Recognition of Cas2 by a nanobody

The nanobody considered here covers a largely helical surface of the bacterial CRISPR-associated endoribonuclease Cas2. Two helical stretches and a neighbouring loop present leucine and isoleucine side chains among lysines and acidic residues.

Target sequence: MDIVVAYDVISNKRRRKISAELEKIGVRINKSVFLCPDAKLSVDEIYDLLKKLCTHKDSIYIFPLCKSCAEKSLYLQHVNKTKRKKKTEFV

Starting nanobody sequence: QWQLVESGGGLVQAGGSLRLSCTASGFTSPIPVMGWYRQTAGNEREWVAFILDDGSEFYADSVKGRFTISRDNAKNTVYLQMNSLKPEDTAVYYCAARDESGSRRSWGQGTPVTVSS

Here is the predicted structure of the unmutated complex.
């Protein structure tokens, strides 16, 4: 089972702590989005790990993806040649 | 039928140490995650530490540097070595475990820990 974690955290200090914990279990796929492929932690366990790192002003979403849903998921990279000569890649 | 049996709780003075243990039985598949939670009266259970079957350890900030989680995969046993105990560590400590087949955790009955000043 894959797990996607998306967060909107106001504090730079809290955001750095949250991203550091998520890097132990997954890979960053967007500025505030991590993918935990074949995750060993469940959504409840990730929730408990992150709960004390955020405040009521913060927003964190934790999505379980079954294998079939993960296979159907799409990635779209926007490239603008007039503003950037090199592609930006988040994966 | 899963069973989790905790032991090692008790009364200790601040600055002291305790070692909790929890043995899981009735599992028919591997146990990827074992952990400890704690609860004070009138509050929700609070996560303390996780340990994965590969030995990876995770700690709540409040216990980092003072508590050490470990496991014996052959015995399906998890330990929590609690050093430099503070009155704020007073709680009922619960063992938690989940097997590969389940999304739900099993809980022990809890072992009380009291840290007096």
């Amino acid at each position: 089972m894959d797990i996607v974690v998306a967060y909107d955290v106001i504090s730079n200090k809290r955001r750095r702590k949250i991203s550091a914990e998520l890097e132990k279990i997954g890979v960053r796929i967007n500025k505030s989005v991590f993918l935990c492929p074949d995750a060993k932690l469940s959504v409840d366990e990730i929730y408990d790990l992150l709960k004390k790192l955020c405040t009521h002003k913060d927003s964190i979403y934790i999505f379980p993806l079954c294998k079939s849903c993960a296979e159907k998921s799409l990635y779209l990279q926007h490239v603008n040649k007039t503003k950037r000569k090199k592609k930006t890649e988040f994966v | 039928q899963w069973q989790l049996v905790e032991s090692g709780g008790g009364l200790v003075q601040a600055g002291g140490s305790l070692r909790l243990s929890c043995t899981a039985s009735g599992f028919t598949s591997p146990i990827p995650v074992m952990g400890w939670y704690r609860q004070t009266a009138g509050n929700e259970r609070e996560w303390v530490a996780f340990i994965l079957d590969d030995g990876s350890e995770f700690y709540a900030d409040s216990v980092k540097g003072r508590f050490t989680i470990s496991r014996d995969n052959a015995k399906n046993t998890v330990y929590l070595q609690m050093n430099s105990l503070k009155p704020e560590d007073t709680a009922v400590y619960y063992c938690a475990a989940r097997d590969e087949s389940g999304s739900r955790r099993s809980w022990g009955q809890g072992t009380p820990v009291t840290v007096s000043s």

All structures and binding effects described here are computed rather than measured. Residues are numbered sequentially along each chain, without an antibody numbering scheme. Each mutant is made from and compared with the parent sequence, meaning the best design up to that point, which changes only where stated.

1. In terms of binding Cas2, L52N in CDR2 together with R98K in CDR3 is predicted to make the nanobody far inferior to the parent sequence. In the parent, L52 rests against target L41, while R98 forms a salt bridge with target E45, hydrogen-bonds to the K40 backbone and touches S42. The mutant cannot be placed reliably. Asparagine gives up nonpolar surface and lysine lacks arginine's branched hydrogen-bonding head, but their effects cannot be separated.

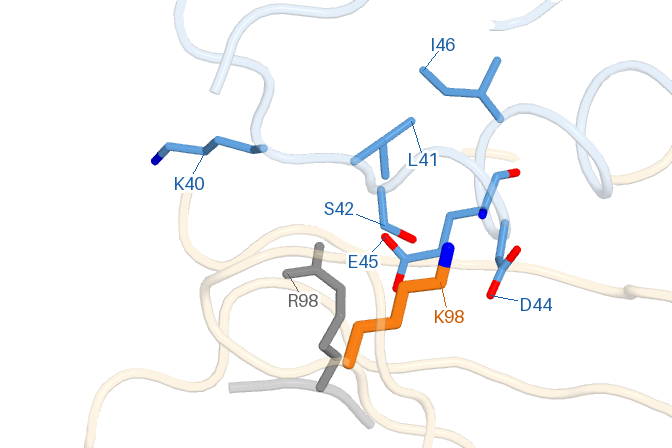
R98K overlaid on the parent's pose near target K40, S42 and E45, with the old side chain gray, the new one orange and target residues blue. These views use one predicted model apiece and draw its polar contacts as dashes; the text goes by what most predictions agree on, which may be fewer bonds.

2. The replacement is P32D in CDR1, and the result is a tighter predicted binder than the parent sequence. Proline only grazes target K40, and aspartate makes no lasting contact, although binder R98 gains packing against target E45. An acid near a lysine may be favorable, or the loop may settle differently without proline. D32 is carried forward.

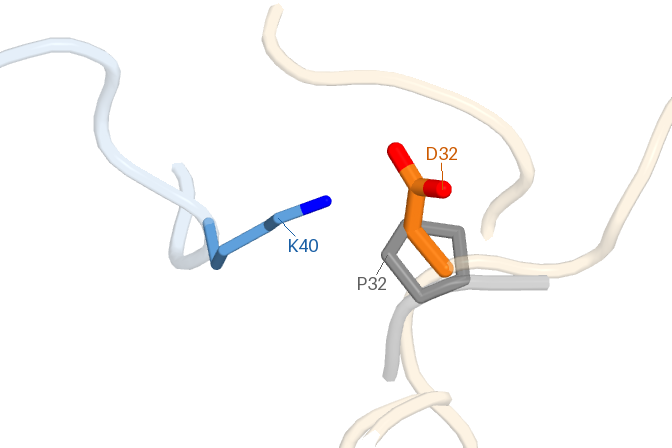
P32D beside target K40.

3. Under R105L in CDR3, predicted affinity falls steeply. The arginine pairs with target D48, and the leucine mutant has no dependable bound model. Loss of the salt bridge plausibly contributes in this sequence context, since leucine offers a carboxylate neither charge nor hydrogen bonds.

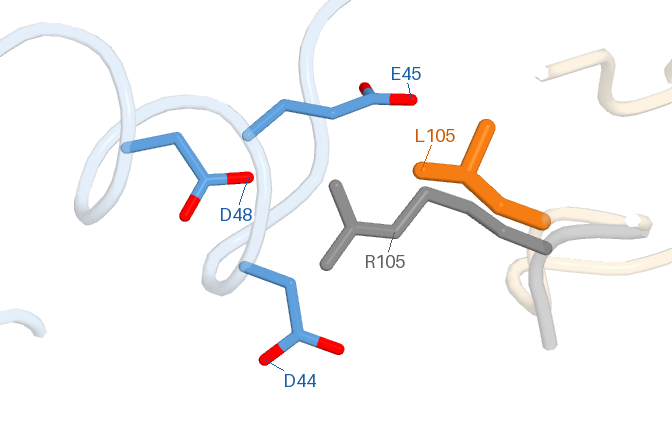
R105L overlaid on the parent's pose, with target D44, E45 and D48.

4. Together, D32V in CDR1 and R105L in CDR3 are expected to make the binder superior to the parent sequence. V32 lies against target K40, where aspartate had no stable contact, and position 105 exchanges its bridge to target D48 for packing against E45. Binder D54 gains a salt bridge to target K40, while R98 leaves target S42. Only V32 distinguishes this mutant from the previous one, so valine appears to make L105 acceptable, perhaps by securing the contacts around the lysine. Both replacements are carried forward.

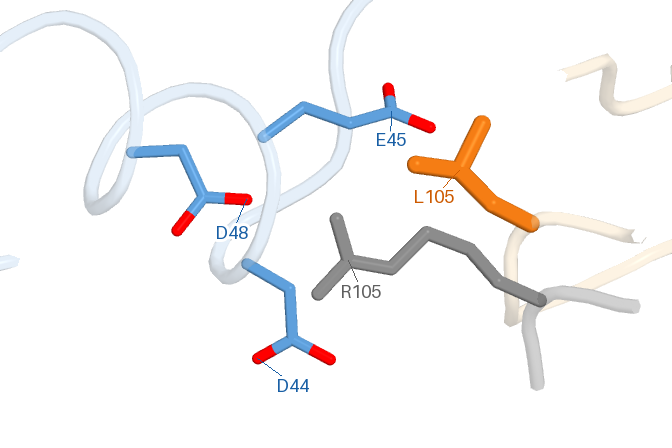
R105L with target D44, E45 and D48.

5. The mutant carrying R98H in CDR3 is modelled as a far looser binder than the parent sequence. Arginine spans the target's K40 backbone and E45 carboxylate, whereas histidine yields no trustworthy arrangement. Being shorter and mostly uncharged, histidine probably cannot serve both partners.

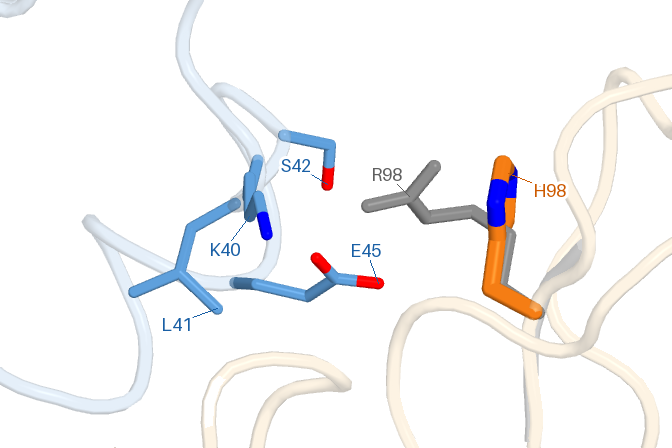
R98H overlaid on the parent's pose, with target K40, L41, S42 and E45.

6. With F58L in CDR2, computed affinity holds about steady. Leucine keeps the ring's contacts with target K24 and I25 but loses L49. Elsewhere, binder F50 reaches target L41, binder D54 touches target K40 without its salt bridge, and binder D61 approaches the like-charged target E21. A smaller hydrophobe seems adequate when the interface can adjust around it.

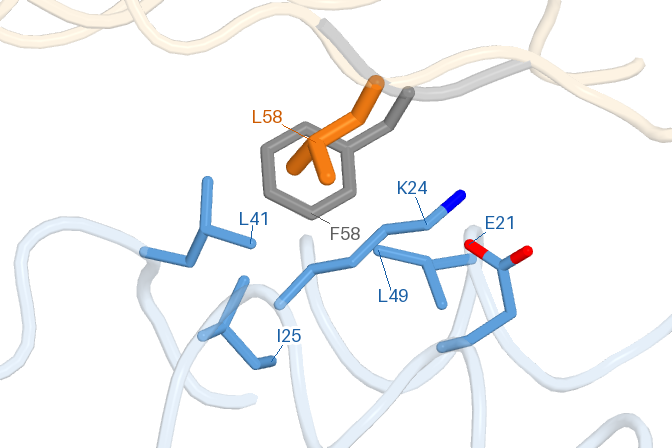
F58L among target K24, I25, L41 and L49.

7. Combining D54Q in CDR2 with L105N in CDR3 is predicted to leave the binder far inferior to the parent sequence. The original residues supply a salt bridge to target K40 and packing against target E45, and the mutant finds no convincing placement. A charge and a nonpolar side chain disappear together, so either or both may be responsible.

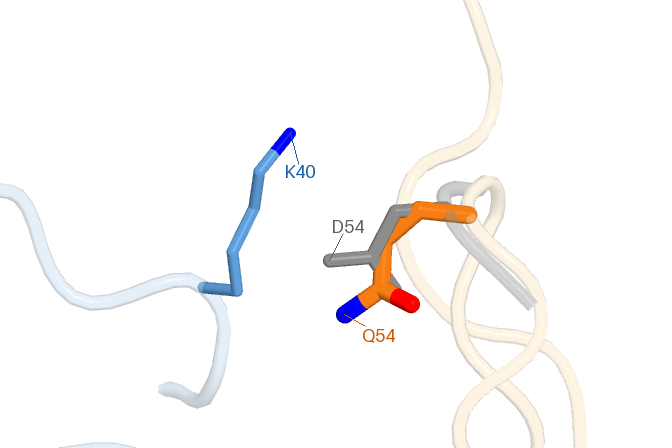
D54Q beside target K40.

8. Here the replacement is F50L in CDR2, giving a looser predicted binder than the parent sequence. Both side chains lie against target E45, and binder F58 even gains contact with target L41, so the contacts alone do not explain the decline. A flat ring may cover the glutamate's methylene groups better than a branched chain does.

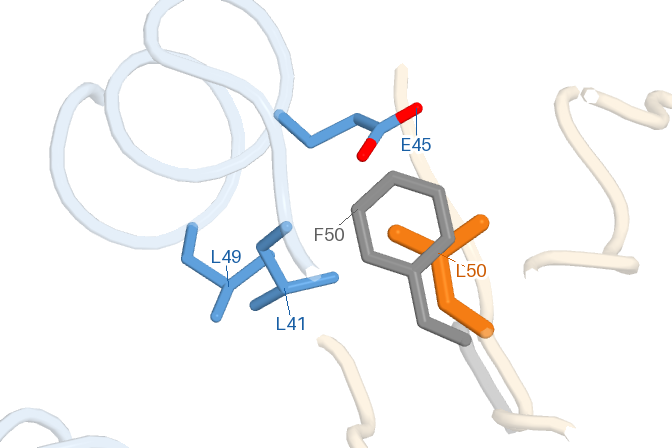
F50L with target L41, E45 and L49.

9. Under R104N in CDR3, modelled affinity is essentially unchanged. The arginine forms a salt bridge with target D44, which asparagine scarcely reaches. This ion pair apparently contributes little, as often happens when the attraction only repays the cost of drawing two charges out of water.

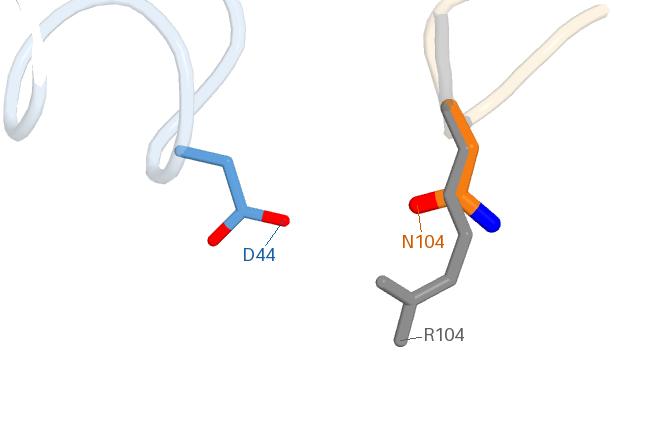
R104N beside target D44.

10. For binding Cas2, F50H in CDR2 is expected to make the nanobody far inferior to the parent sequence. Phenylalanine covers target E45, but with histidine no reliable complex emerges. Flatness alone seems insufficient, perhaps because imidazole is smaller and more costly to remove from water.

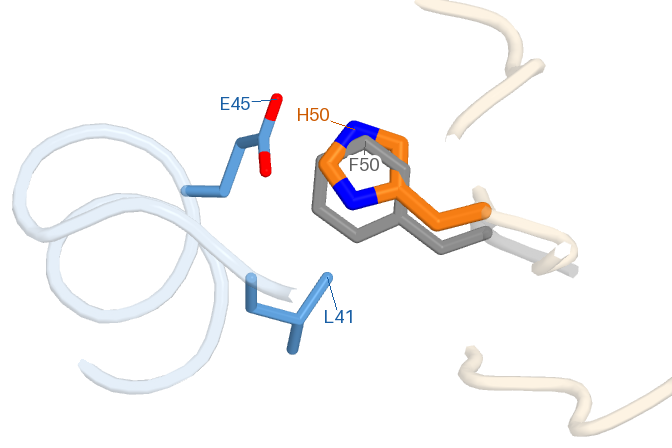
F50H with target L41 and E45.

11. F50K, at the same CDR2 position, gives a far looser computed binder than the parent sequence. The ring's contact with target E45 has no clear successor, because the mutant's placement is uncertain. Lysine could in principle pair with glutamate, yet the result suggests that this position needs nonpolar surface more than complementary charge.

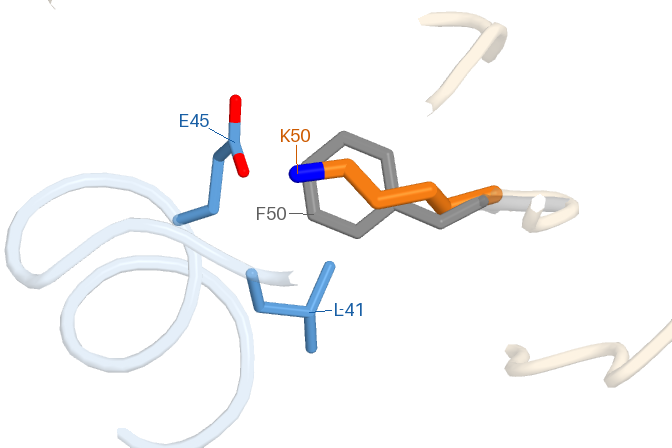
F50K overlaid on the parent's pose, with target L41 and E45.

12. With S103N in CDR3, predicted affinity stays about level. Serine and asparagine alike merely brush target S42. Exchanging small polar residues at the margin of the interface presumably alters too little to matter.

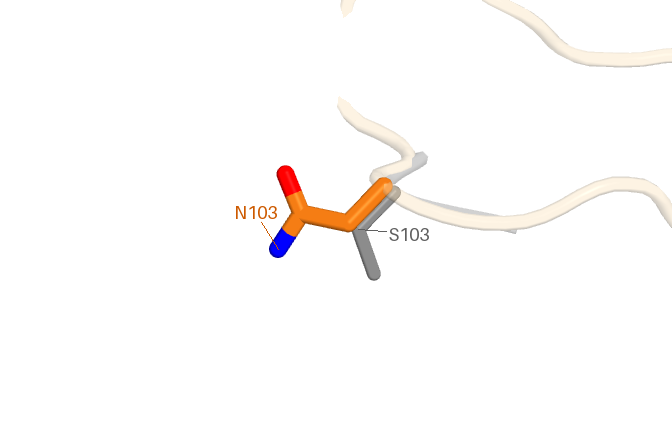
S103N, with no target residue close enough to be drawn.

13. L105G in CDR3 is modelled to make the binder inferior to the parent sequence. Leucine leans on target E45, whereas glycine keeps no regular contact. The lost packing is a likely cause, and glycine's flexibility may also raise the cost of ordering the loop.

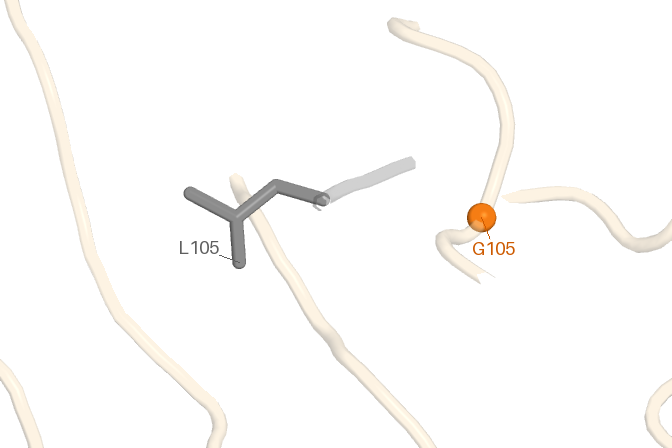
L105G, with the parent overlaid on the mutant's pose and no target residue near enough to be drawn.

14. The mutant with F50Y in CDR2 is predicted to bind about as tightly as the parent sequence. Tyrosine lies against target E45 just as phenylalanine does. Set beside leucine, histidine and lysine, this points to a preference for a six-membered aromatic ring, with the hydroxyl tolerated but bringing no clear gain.

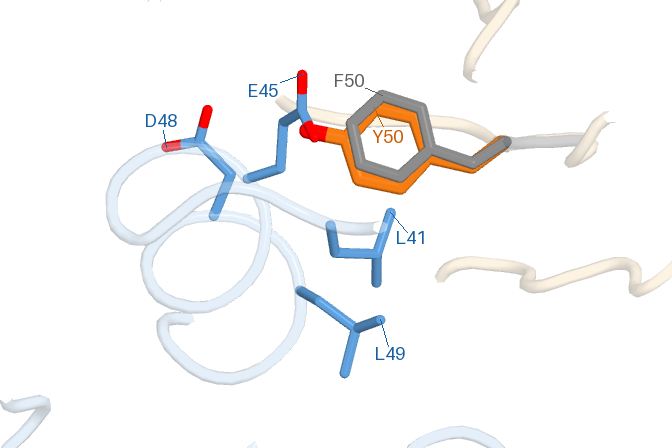
F50Y among target L41, E45, D48 and L49.

15. Under L52D in CDR2, expected affinity drops sharply. Leucine nestles against target K40 and L41, while the aspartate mutant has no well-defined bound position. Despite the nearby lysine, the site seems to call for hydrocarbon, and a carboxylate pressed against L41 would be poorly solvated.

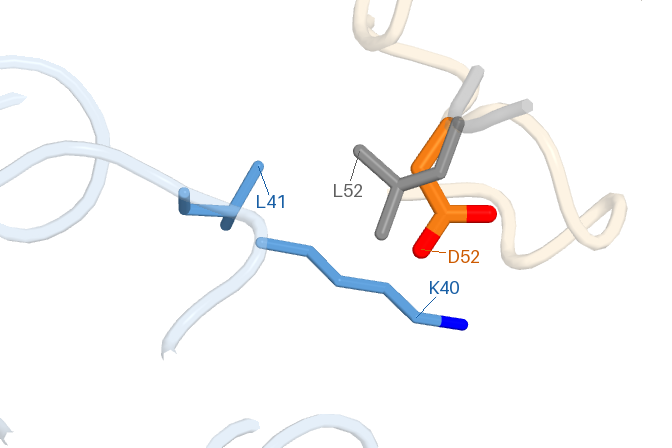
L52D with target K40 and L41.

16. In terms of binding Cas2, S56T in CDR2 is predicted to make the nanobody superior to the parent sequence. Serine has no persistent partner, but threonine packs against target K24. The backbone of binder E57 now hydrogen-bonds to that lysine, and binder F58 gains contact with target L41. The added methyl group may both supply surface and steady this segment. T56 is carried forward.

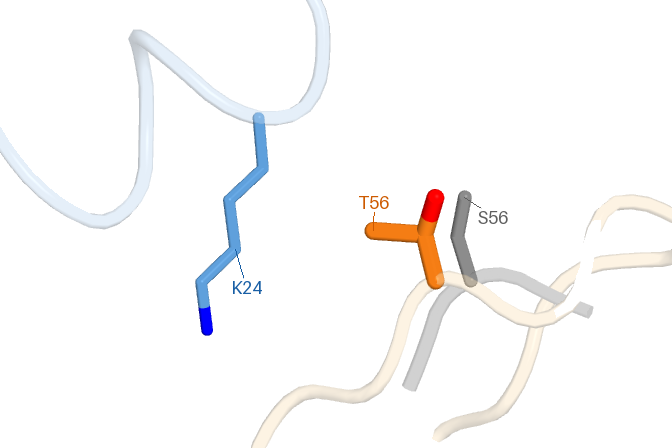
S56T beside target K24.

17. The replacements are F50Y in CDR2 and R98T in CDR3, and the result is a far looser modelled binder than the parent sequence. Y50 stays against target E45 and adds a hydrogen bond to D48. T98 touches and hydrogen-bonds to target E45, but lacks arginine's salt bridge and its link to the K40 backbone. Binder L105 also loses hold of E45. Since F50Y alone is neutral in the preceding parent, R98T is the likelier cause.

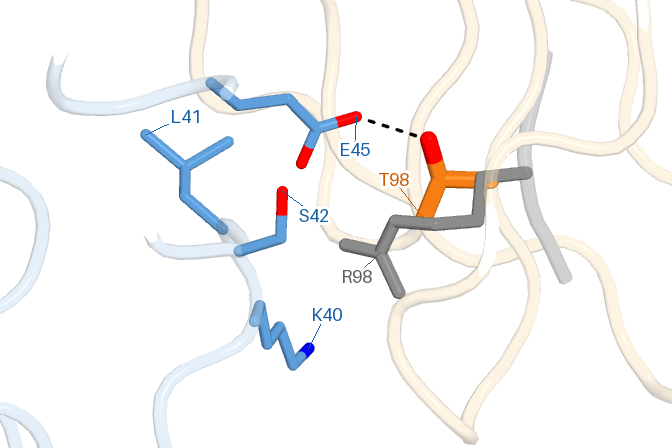
R98T with target K40, L41, S42 and E45.

18. With D54K in CDR2, computed affinity goes down. Aspartate pairs with target K40, while lysine finds no lasting partner. The F58L mutant loses the same bridge without a net penalty, so placing a positive charge near K40 may account for part of the cost.

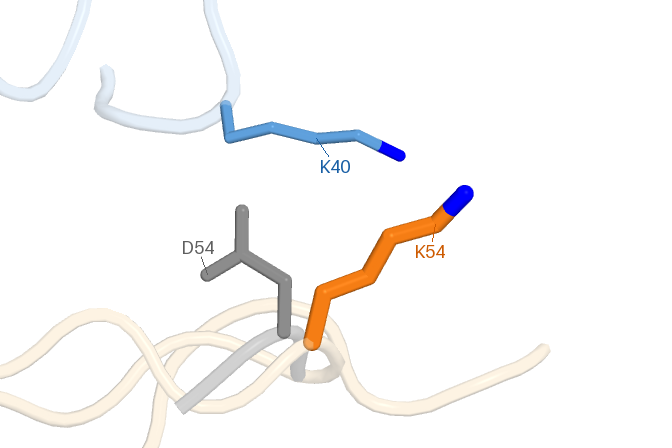
D54K beside target K40.

19. Together, V33I in CDR1 and F58I in CDR2 are expected to make the binder far inferior to the parent sequence. I33 preserves valine's contacts with target L41 and E45, but I58 retains only target L41, giving up K24, I25 and L49. Binder T56 and E57 disengage from target K24, binder K64 comes close to that like charge, and R98 loses its packing against target E45. The pattern suggests a poor fit for β-branched isoleucine at position 58, although neither replacement is tested alone.

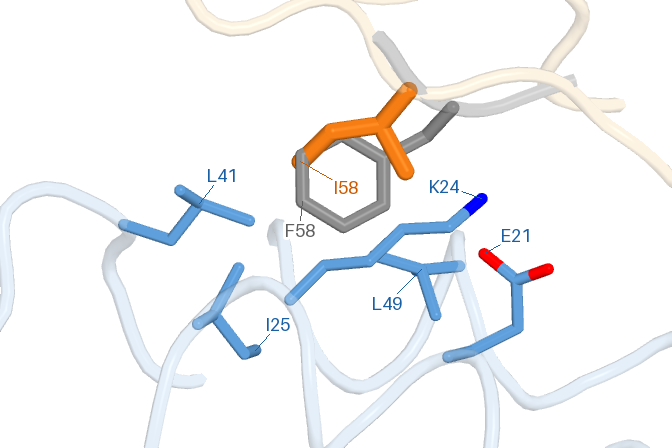
F58I among target K24, I25, L41 and L49.

The best design of the series is mutant 16. It differs from the starting nanobody by P32V, S56T and R105L, is predicted to bind far better, and has a confidently modelled interface.

Its sequence is: QWQLVESGGGLVQAGGSLRLSCTASGFTSPIVVMGWYRQTAGNEREWVAFILDDGTEFYADSVKGRFTISRDNAKNTVYLQMNSLKPEDTAVYYCAARDESGSRLSWGQGTPVTVSS

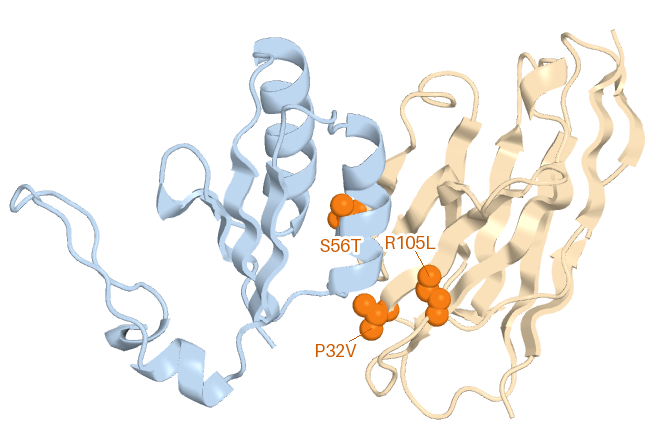
The whole final complex, with Cas2 pale blue, the nanobody pale orange and the side chains that differ from the start as orange spheres.

The predictions favor a binder that closely surrounds target K40, L41 and E45. Binder position 98 calls for arginine, which reaches both the K40 backbone and the E45 carboxylate. Position 50 suits phenylalanine or tyrosine, and position 52 a nonpolar residue such as leucine. Valine at 32 and aspartate at 54 meet target K40 with packing and charge respectively. Leucine at 105 is preferred to glycine, and is favored alongside V32 but not D32.

Toward target K24 and I25, the models prefer threonine to serine at binder position 56 and accept phenylalanine or leucine at 58. The framework completes the interface, with Y37 and W47 against target D48 and the acids E44, E46 and D61 pairing with target K51, K52 and K17, though these binder positions are untested. Positions 103 and 104 each tolerate asparagine.

The predictions disfavor shortening R98, reversing the charge at 54, and putting polar or charged groups in place of the hydrocarbon at 50 or 52, even when an opposite charge lies nearby. The lysines and glutamates of this surface appear to serve as packing partners as well as charges.